Biochemist: The target is an unannotated protein from Actinomycetota, possibly just one domain of it, and the binder is a 69-residue minibinder.

Target: MHDFYIMCFMSSFLESSEDLPSWTFFSNHAHVLVCVAKQPDMRLGDIARRVGIRERTVHRIIQDLSESGYITILKDGRNNVYEVNLNRPLRHPLESDHDIRAVISPLLKKSKSS

Starting binder: SRAREIYADYAKEPDLFGADTASITVERMRNEGVSPEEIREVAREMARFHGAENPELYEAIMELAESVQ

The two are predicted to dock like this:
């Protein structure tokens, strides 16, 4: 077994609406970023349910994203609203020639799911 | 106190401290066994600090504080 792509394609599991795969190609940082890019006023609890993590973890991830300049946090009354900064470079040296736009923009396009 | 340690952890980034951050903070205090009276006390402090120039945020956190049982 010399091909990690075989392992990726052999992994399949589906169960209830709370079933998430044991691993994904993108980190939860990317998942949270997708959520707020799609809905800038999304509540932390809704983000947590969609990503499949605790609200406390979502809060920490948003702090990471803000500190690294990928989002700007604003207030609309009592609630946070997020602006995503797509022009920020990816952080890993293998990726740093590209902005976060290269990762997130394809995921933001609507698919025909009906 | 444990309540104030939890609050400090969430207050590291004040710009992130909105109504849902306050709610998360209170829920964590509750889950870690902090008494309802202490939770209300700290939540009222949250309202005064984070809502000082934001009346909607002040009111939201005060409503949260008074709802603790």
């Amino acid at each position: 077994m010399h091909d990690f792509y075989i392992m990726c394609f052999m992994s399949s599991f589906l169960e209830s609406s709370e079933d998430l795969p044991s691993w994904t190609f993108f980190s939860n940082h990317a998942h949270v970023l997708v959520c707020v890019a799609k809905q800038p006023d999304m509540r932390l609890g809704d983000i947590a349910r969609r990503v499949g993590i605790r609200e406390r973890t979502v809060h920490r991830i948003i702090q990471d994203l803000s500190e690294s300049g990928y989002i700007t946090i604003l207030k609309d009354g009592r609630n946070n609203v997020y602006e995503v900064n797509l022009n920020r470079p990816l952080r890993h040296p293998l990726e740093s020639d590209h902005d976060i736009r290269a990762v997130i923009s394809p995921l933001l396009k609507k698919s025909k799911s009906s | 106190s444990r309540a104030r340690e939890i609050y400090a952890d969430y207050a590291k980034e004040p710009d992130l401290f909105g109504a849902d951050t306050a709610s998360i903070t209170v829920e964590r205090m509750r889950n870690e066994g902090v008494s309802p009276e202490e939770i209300r006390e700290v939540a009222r402090e949250m309202a005064r600090f984070h809502g000082a120039e934001n009346p909607e945020l002040y009111e939201a956190i005060m409503e949260l504080a008074e709802s603790v049982q």

What does the site look like?

Structural biologist: The target presents L44, E55, R56, H59, I62, Q63 and S66 on helices, I73, K75, N79, N80 and Y82 on strands, and R43, G77 and R78 in loops. All the structures and binding effects here are computed rather than measured, and may be mistaken.

Biochemist: Each design is compared with its parent, the best one so far. Binder G18, in a loop, only grazes target K75, R78 and N80. Does G18Y hurt or help binding?

Structural biologist: It is predicted to hurt badly. No reliable bound arrangement emerges, so there are no new contacts to read. The loop may need glycine's small size or its backbone freedom.

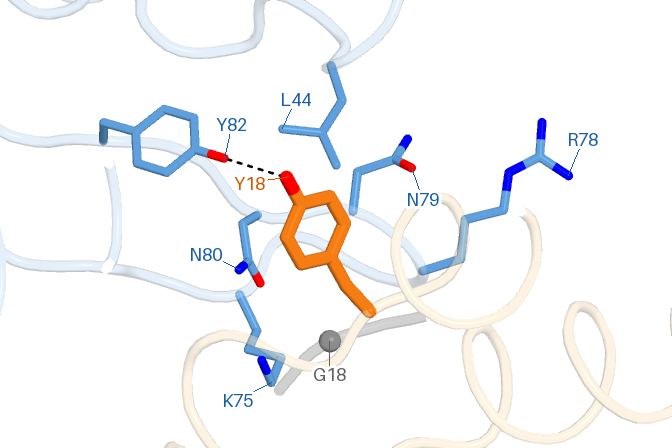
G18Y with target L44, K75, R78, N79, N80 and Y82, showing the old side chain in gray, the new one in orange and target residues in blue. Here and below, any dashes link polar atoms that lie close in one sampled model; the text goes by what most predictions agree on, which may be fewer bonds.

Biochemist: Binder E32, in helix 2, has no consistent contact with the target. Should E32Y bind worse than the parent?

Structural biologist: Yes, far worse in the prediction, and the binder cannot be placed with confidence. The contacts don't explain why.

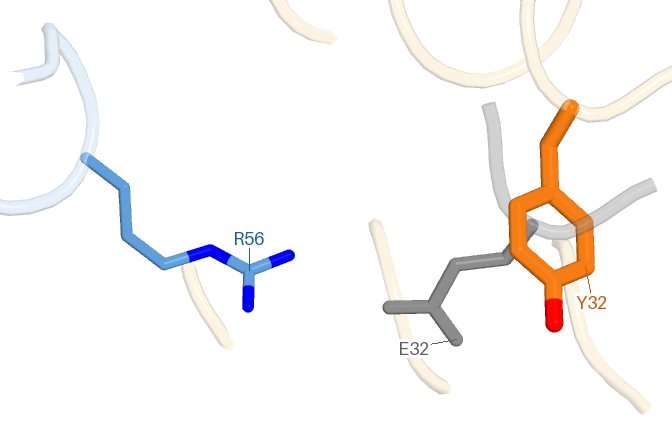
E32Y with target R56.

Biochemist: Binder A60, in helix 4, rests against target R78. Does A60T make the binder stick better?

Structural biologist: No, predicted binding stays roughly where it was. Threonine still meets target R78, although binder I24 loses contact with target L44. There seems to be room for a slightly larger side chain, but no reward. Alanine stays.

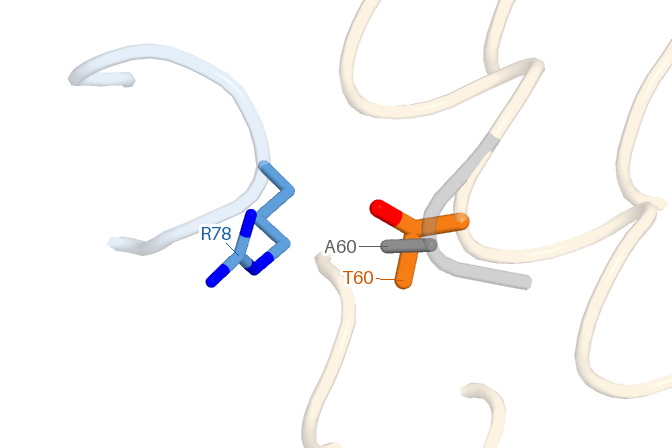
A60T with target R78.

Biochemist: Binder K12, in helix 1, just brushes target Q63. Does K12S cost us anything?

Structural biologist: No cost is predicted; binding holds. Serine makes the same glancing contact, suggesting that lysine's length and charge add little. The starting binder remains the parent.

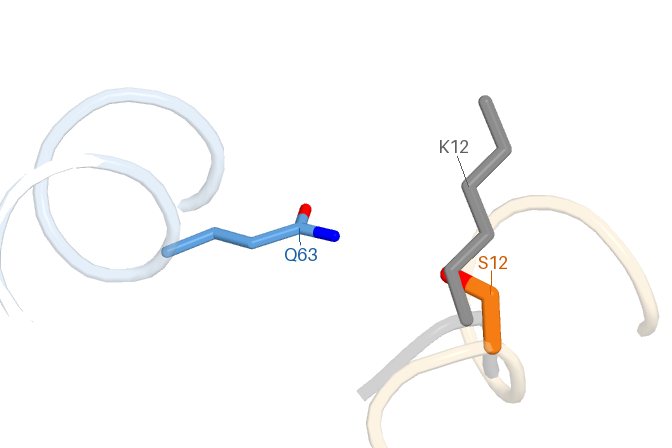
K12S with target Q63.

Biochemist: Binder E13, in a loop, lies against target Q63 and near target E67. Does E13N make a weaker binder?

Structural biologist: Not weaker; it is predicted to be much stronger. Asparagine only lightly touches target S66 and I73, so the gain probably comes from removing a negative charge that target E67 repels. This design becomes the parent.

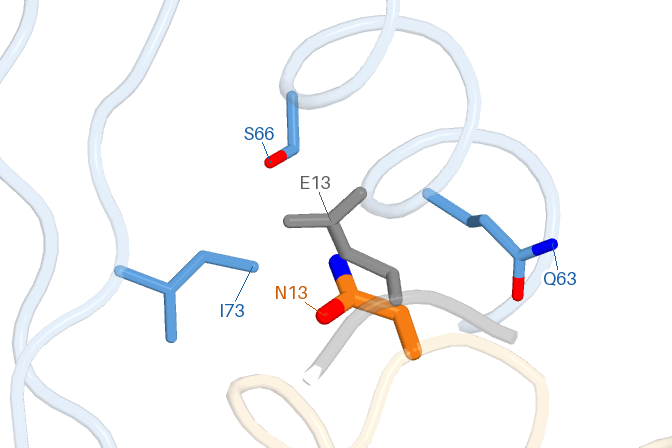
E13N with target Q63, S66 and I73.

Biochemist: In the same loop, binder F17 makes marginal contact with target K75 and N80. Does F17M hurt or help?

Structural biologist: It helps, by the prediction, and is carried forward. Methionine's contacts are just as marginal. Elsewhere, binder I24 gains contact with target H59, while binder T21 loses its hydrogen bond to that histidine. A flexible side chain may let the loop settle differently, but the contacts give no clear reason.

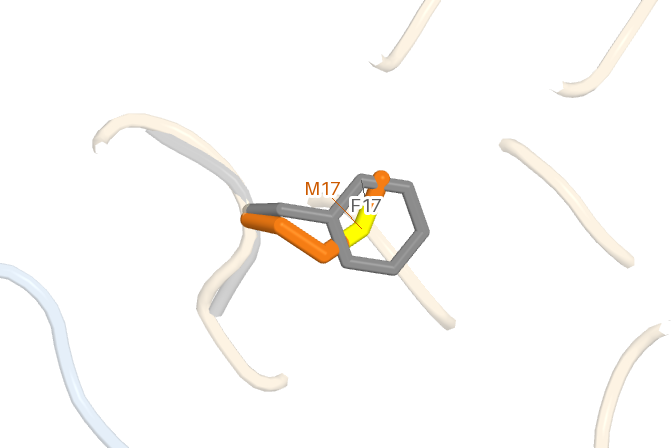
F17M, with no target residue close enough to be drawn.

Biochemist: Binder A43, in helix 3, makes no lasting contact with the target. Should A43V bind worse than the parent?

Structural biologist: Yes, it is expected to bind far worse. Valine makes no lasting contact either, yet the binder shifts on the target. Valine is bulkier and less suited to a helix, so it may disturb the binder's own packing.

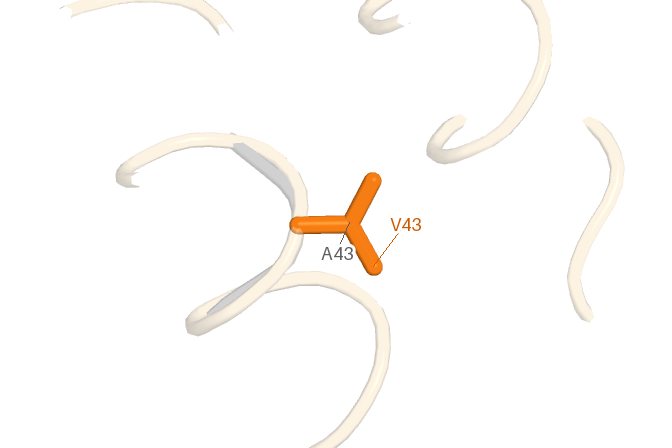
A43V, with the old binder laid onto the new pose and no target residue close enough to be drawn.

Biochemist: Binder R28, in helix 2, sits near another arginine, target R56. Does R28D make the binder stick better?

Structural biologist: Yes, it improves predicted binding. Aspartate forms a salt bridge with target R56. Turning repulsion into attraction probably outweighs the contacts lost between binder Y10 and target R56, and between binder I24 and target H59. The parent is now E13N+F17M+R28D.

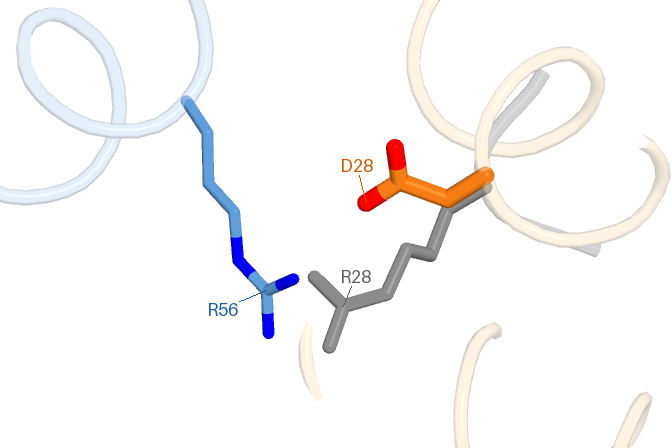
R28D with target R56.

Biochemist: Binder Y10, in helix 1, leans on target H59. Does Y10F cost us anything?

Structural biologist: Yes, some predicted binding is lost, so tyrosine stays. Phenylalanine touches both target R56 and H59. Binder I24 also gains contact with target R56, and binder E56 with target R78, but binder L16 loses target I62. Since the substitution removes only a hydroxyl, that group may provide a polar interaction that extra packing cannot replace.

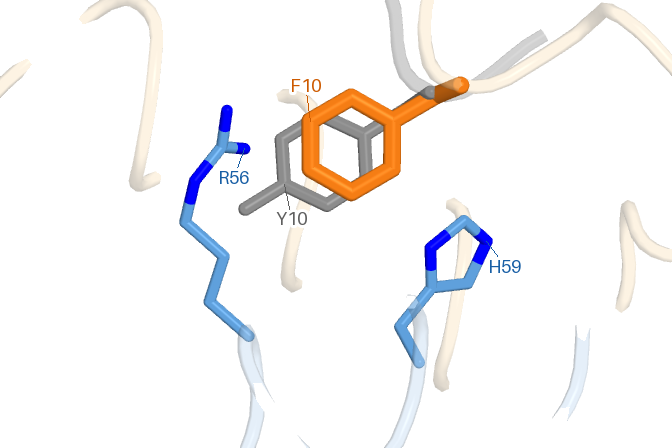
Y10F with target R56 and H59.

Biochemist: Binder N54, in a loop, hydrogen-bonds to the backbone of target G77. Does N54L make a weaker binder?

Structural biologist: Not weaker, just about equivalent as modelled. Leucine gives up the hydrogen bond and lies against target K75, so one contact may compensate for the other. The parent keeps asparagine.

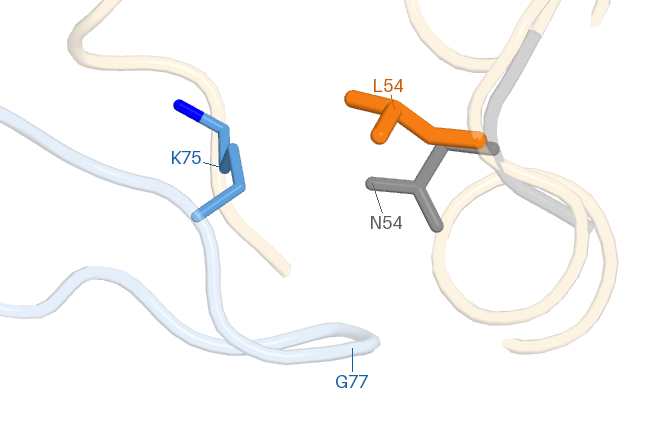
N54L with target K75 and G77.

Biochemist: Binder R48, in helix 3, has no regular partner on the target. Does R48E hurt or help?

Structural biologist: Neither, in the prediction. Glutamate finds no partner either, while binder Y10 regains target R56 and binder I24 loses target L44. Charge here seems to matter little, and the parent is unchanged.

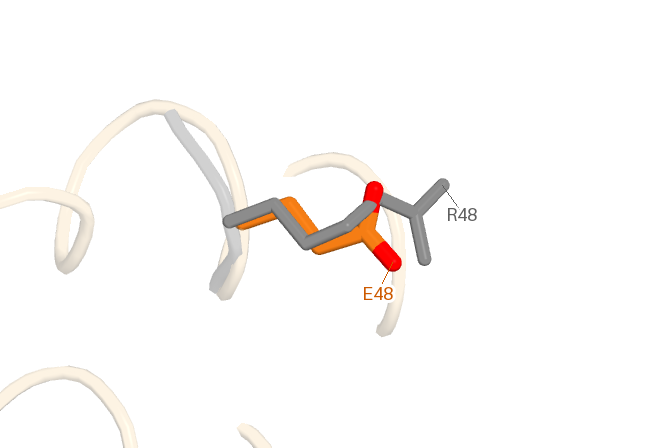
R48E, with no target residue close enough to be drawn.

Biochemist: Binder I24, in helix 2, sits against target L44 and E55. Should I24L bind worse than the parent?

Structural biologist: No, it is predicted to bind better, and I24L joins the parent. Leucine keeps only the contact with target E55, so added contacts aren't the explanation. It branches farther from the backbone than isoleucine, which may suit the helix or the local fit better.

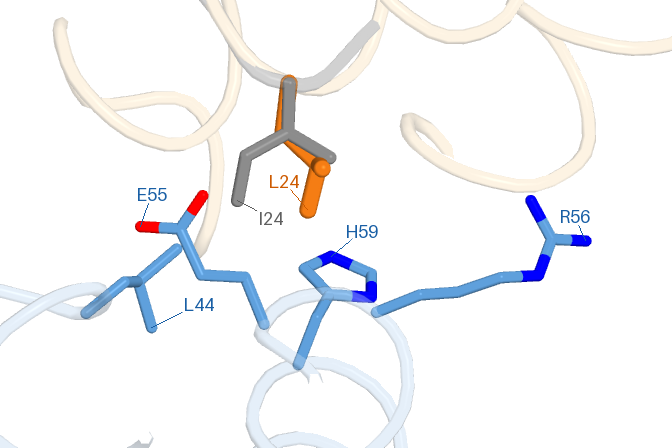
I24L with target L44, E55, R56 and H59.

Biochemist: With binder L24 now resting on target E55, does L24Y make the binder stick better?

Structural biologist: No, it makes predicted binding far worse. Tyrosine reaches both target L44 and E55, but binder T21 comes off target H59. Binder E27 is also no longer near the like charge of target E55, which ought to help if anything. The large ring probably props the surfaces apart. Leucine stays.

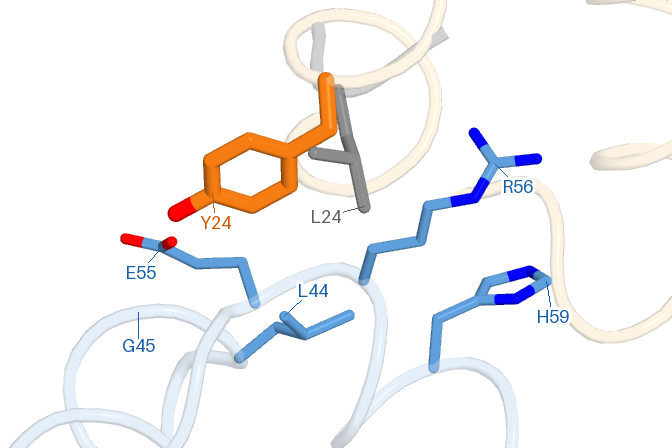
L24Y with target L44, G45, E55, R56 and H59.

Biochemist: In this parent, binder K12 lies against target Q63. Does K12A cost us anything?

Structural biologist: No, computed binding holds. Alanine only skims target Q63, which suggests, as serine did, that the lysine side chain is dispensable. With no gain, the parent stands.

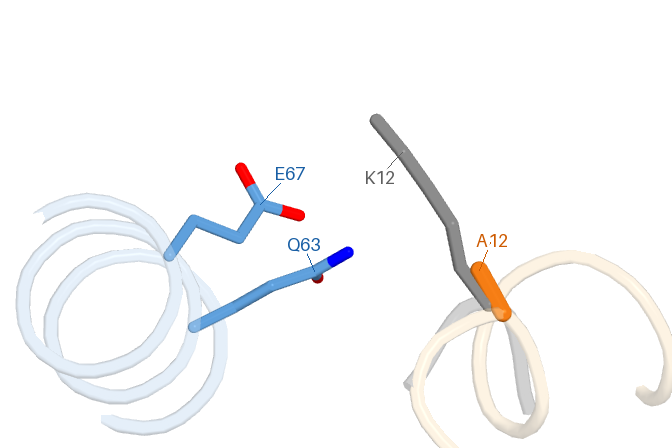
K12A with target Q63 and E67.

Biochemist: Binder E56, in helix 4, touches target G77. Does E56Q make a weaker binder?

Structural biologist: Not weaker; the two are predicted to be about equal. Glutamine keeps that contact, while binder K12 loses target Q63. The contact with target G77 apparently doesn't need a charge. The parent retains glutamate.

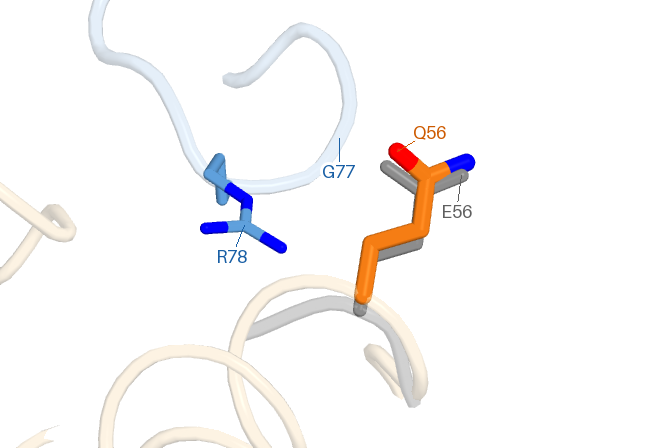
E56Q with target G77 and R78.

Biochemist: Binder L16, in a loop, nestles among target H59, I62, Q63 and I73, and its backbone hydrogen-bonds to target N80. Does L16P hurt or help?

Structural biologist: It is predicted to hurt greatly, and is not kept. Proline retains the hydrogen bond but loses all that packing. Binder G18 gains a backbone hydrogen bond to target N80, while binder K12, T21 and E27 move away from target Q63, H59 and E55, respectively. Leucine probably anchors the loop in a partly hydrophobic pocket that proline cannot fill, and proline may also distort the backbone.

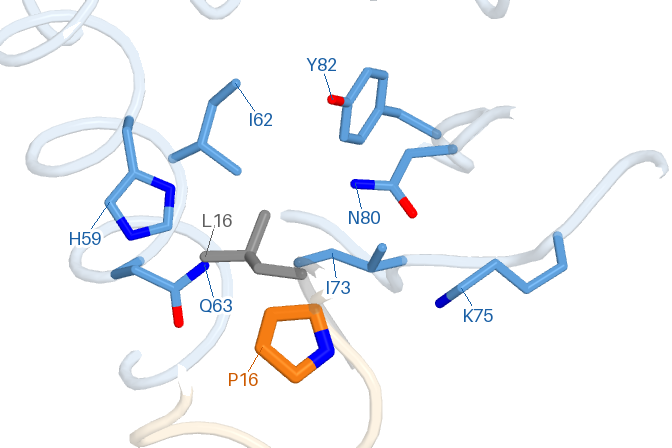
L16P with target H59, I62, Q63, I73, K75, N80 and Y82.

Biochemist: Which design is best overall?

Structural biologist: E13N+F17M+I24L+R28D, which is predicted to bind far better than the starting binder and has a confidently modelled interface.

Its sequence: SRAREIYADYAKNPDLMGADTASLTVEDMRNEGVSPEEIREVAREMARFHGAENPELYEAIMELAESVQ

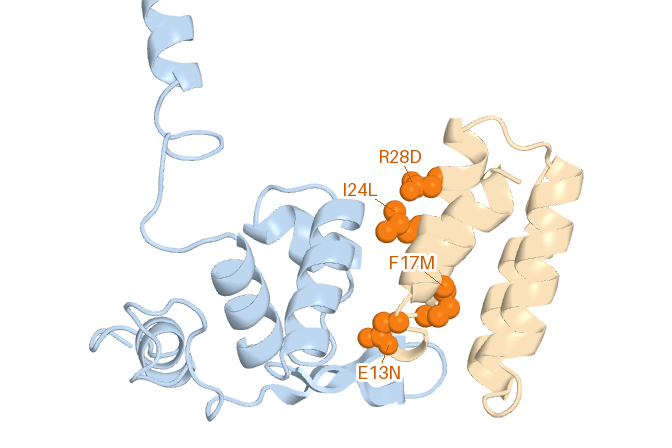
The whole final complex, with the target in pale blue, the binder in pale orange and the side chains that differ from the start as orange spheres.

Biochemist: So what does this target want from a binder?

Structural biologist: The predictions favor leucine at binder position 16, set among target H59, I62, Q63 and I73. At position 10 they prefer tyrosine to phenylalanine; in the final model it rests on target H59 and hydrogen-bonds to target R56. At position 24, against target E55, leucine does better than isoleucine and far better than tyrosine.

They also favor matching charge locally: a neutral asparagine at binder position 13, which ends up hydrogen-bonded to target S66, and an aspartate at 28, facing target R56. The final model has further salt bridges from binder D9, D20 and E63 to target R56, R43 and R78, respectively, and backbone hydrogen bonds from binder D15 and A19 to target K75 and R78. No substitution tests those positions.

Binder positions 12, 48, 54, 56 and 60 tolerate the substitutions tried, without benefit. The predictions argue against like charges facing target E67 or R56, proline at binder position 16, and tyrosine at 18 or 24. They also disfavor tyrosine at 32 and valine at 43, so a binder position without a steady target contact is not necessarily free to change.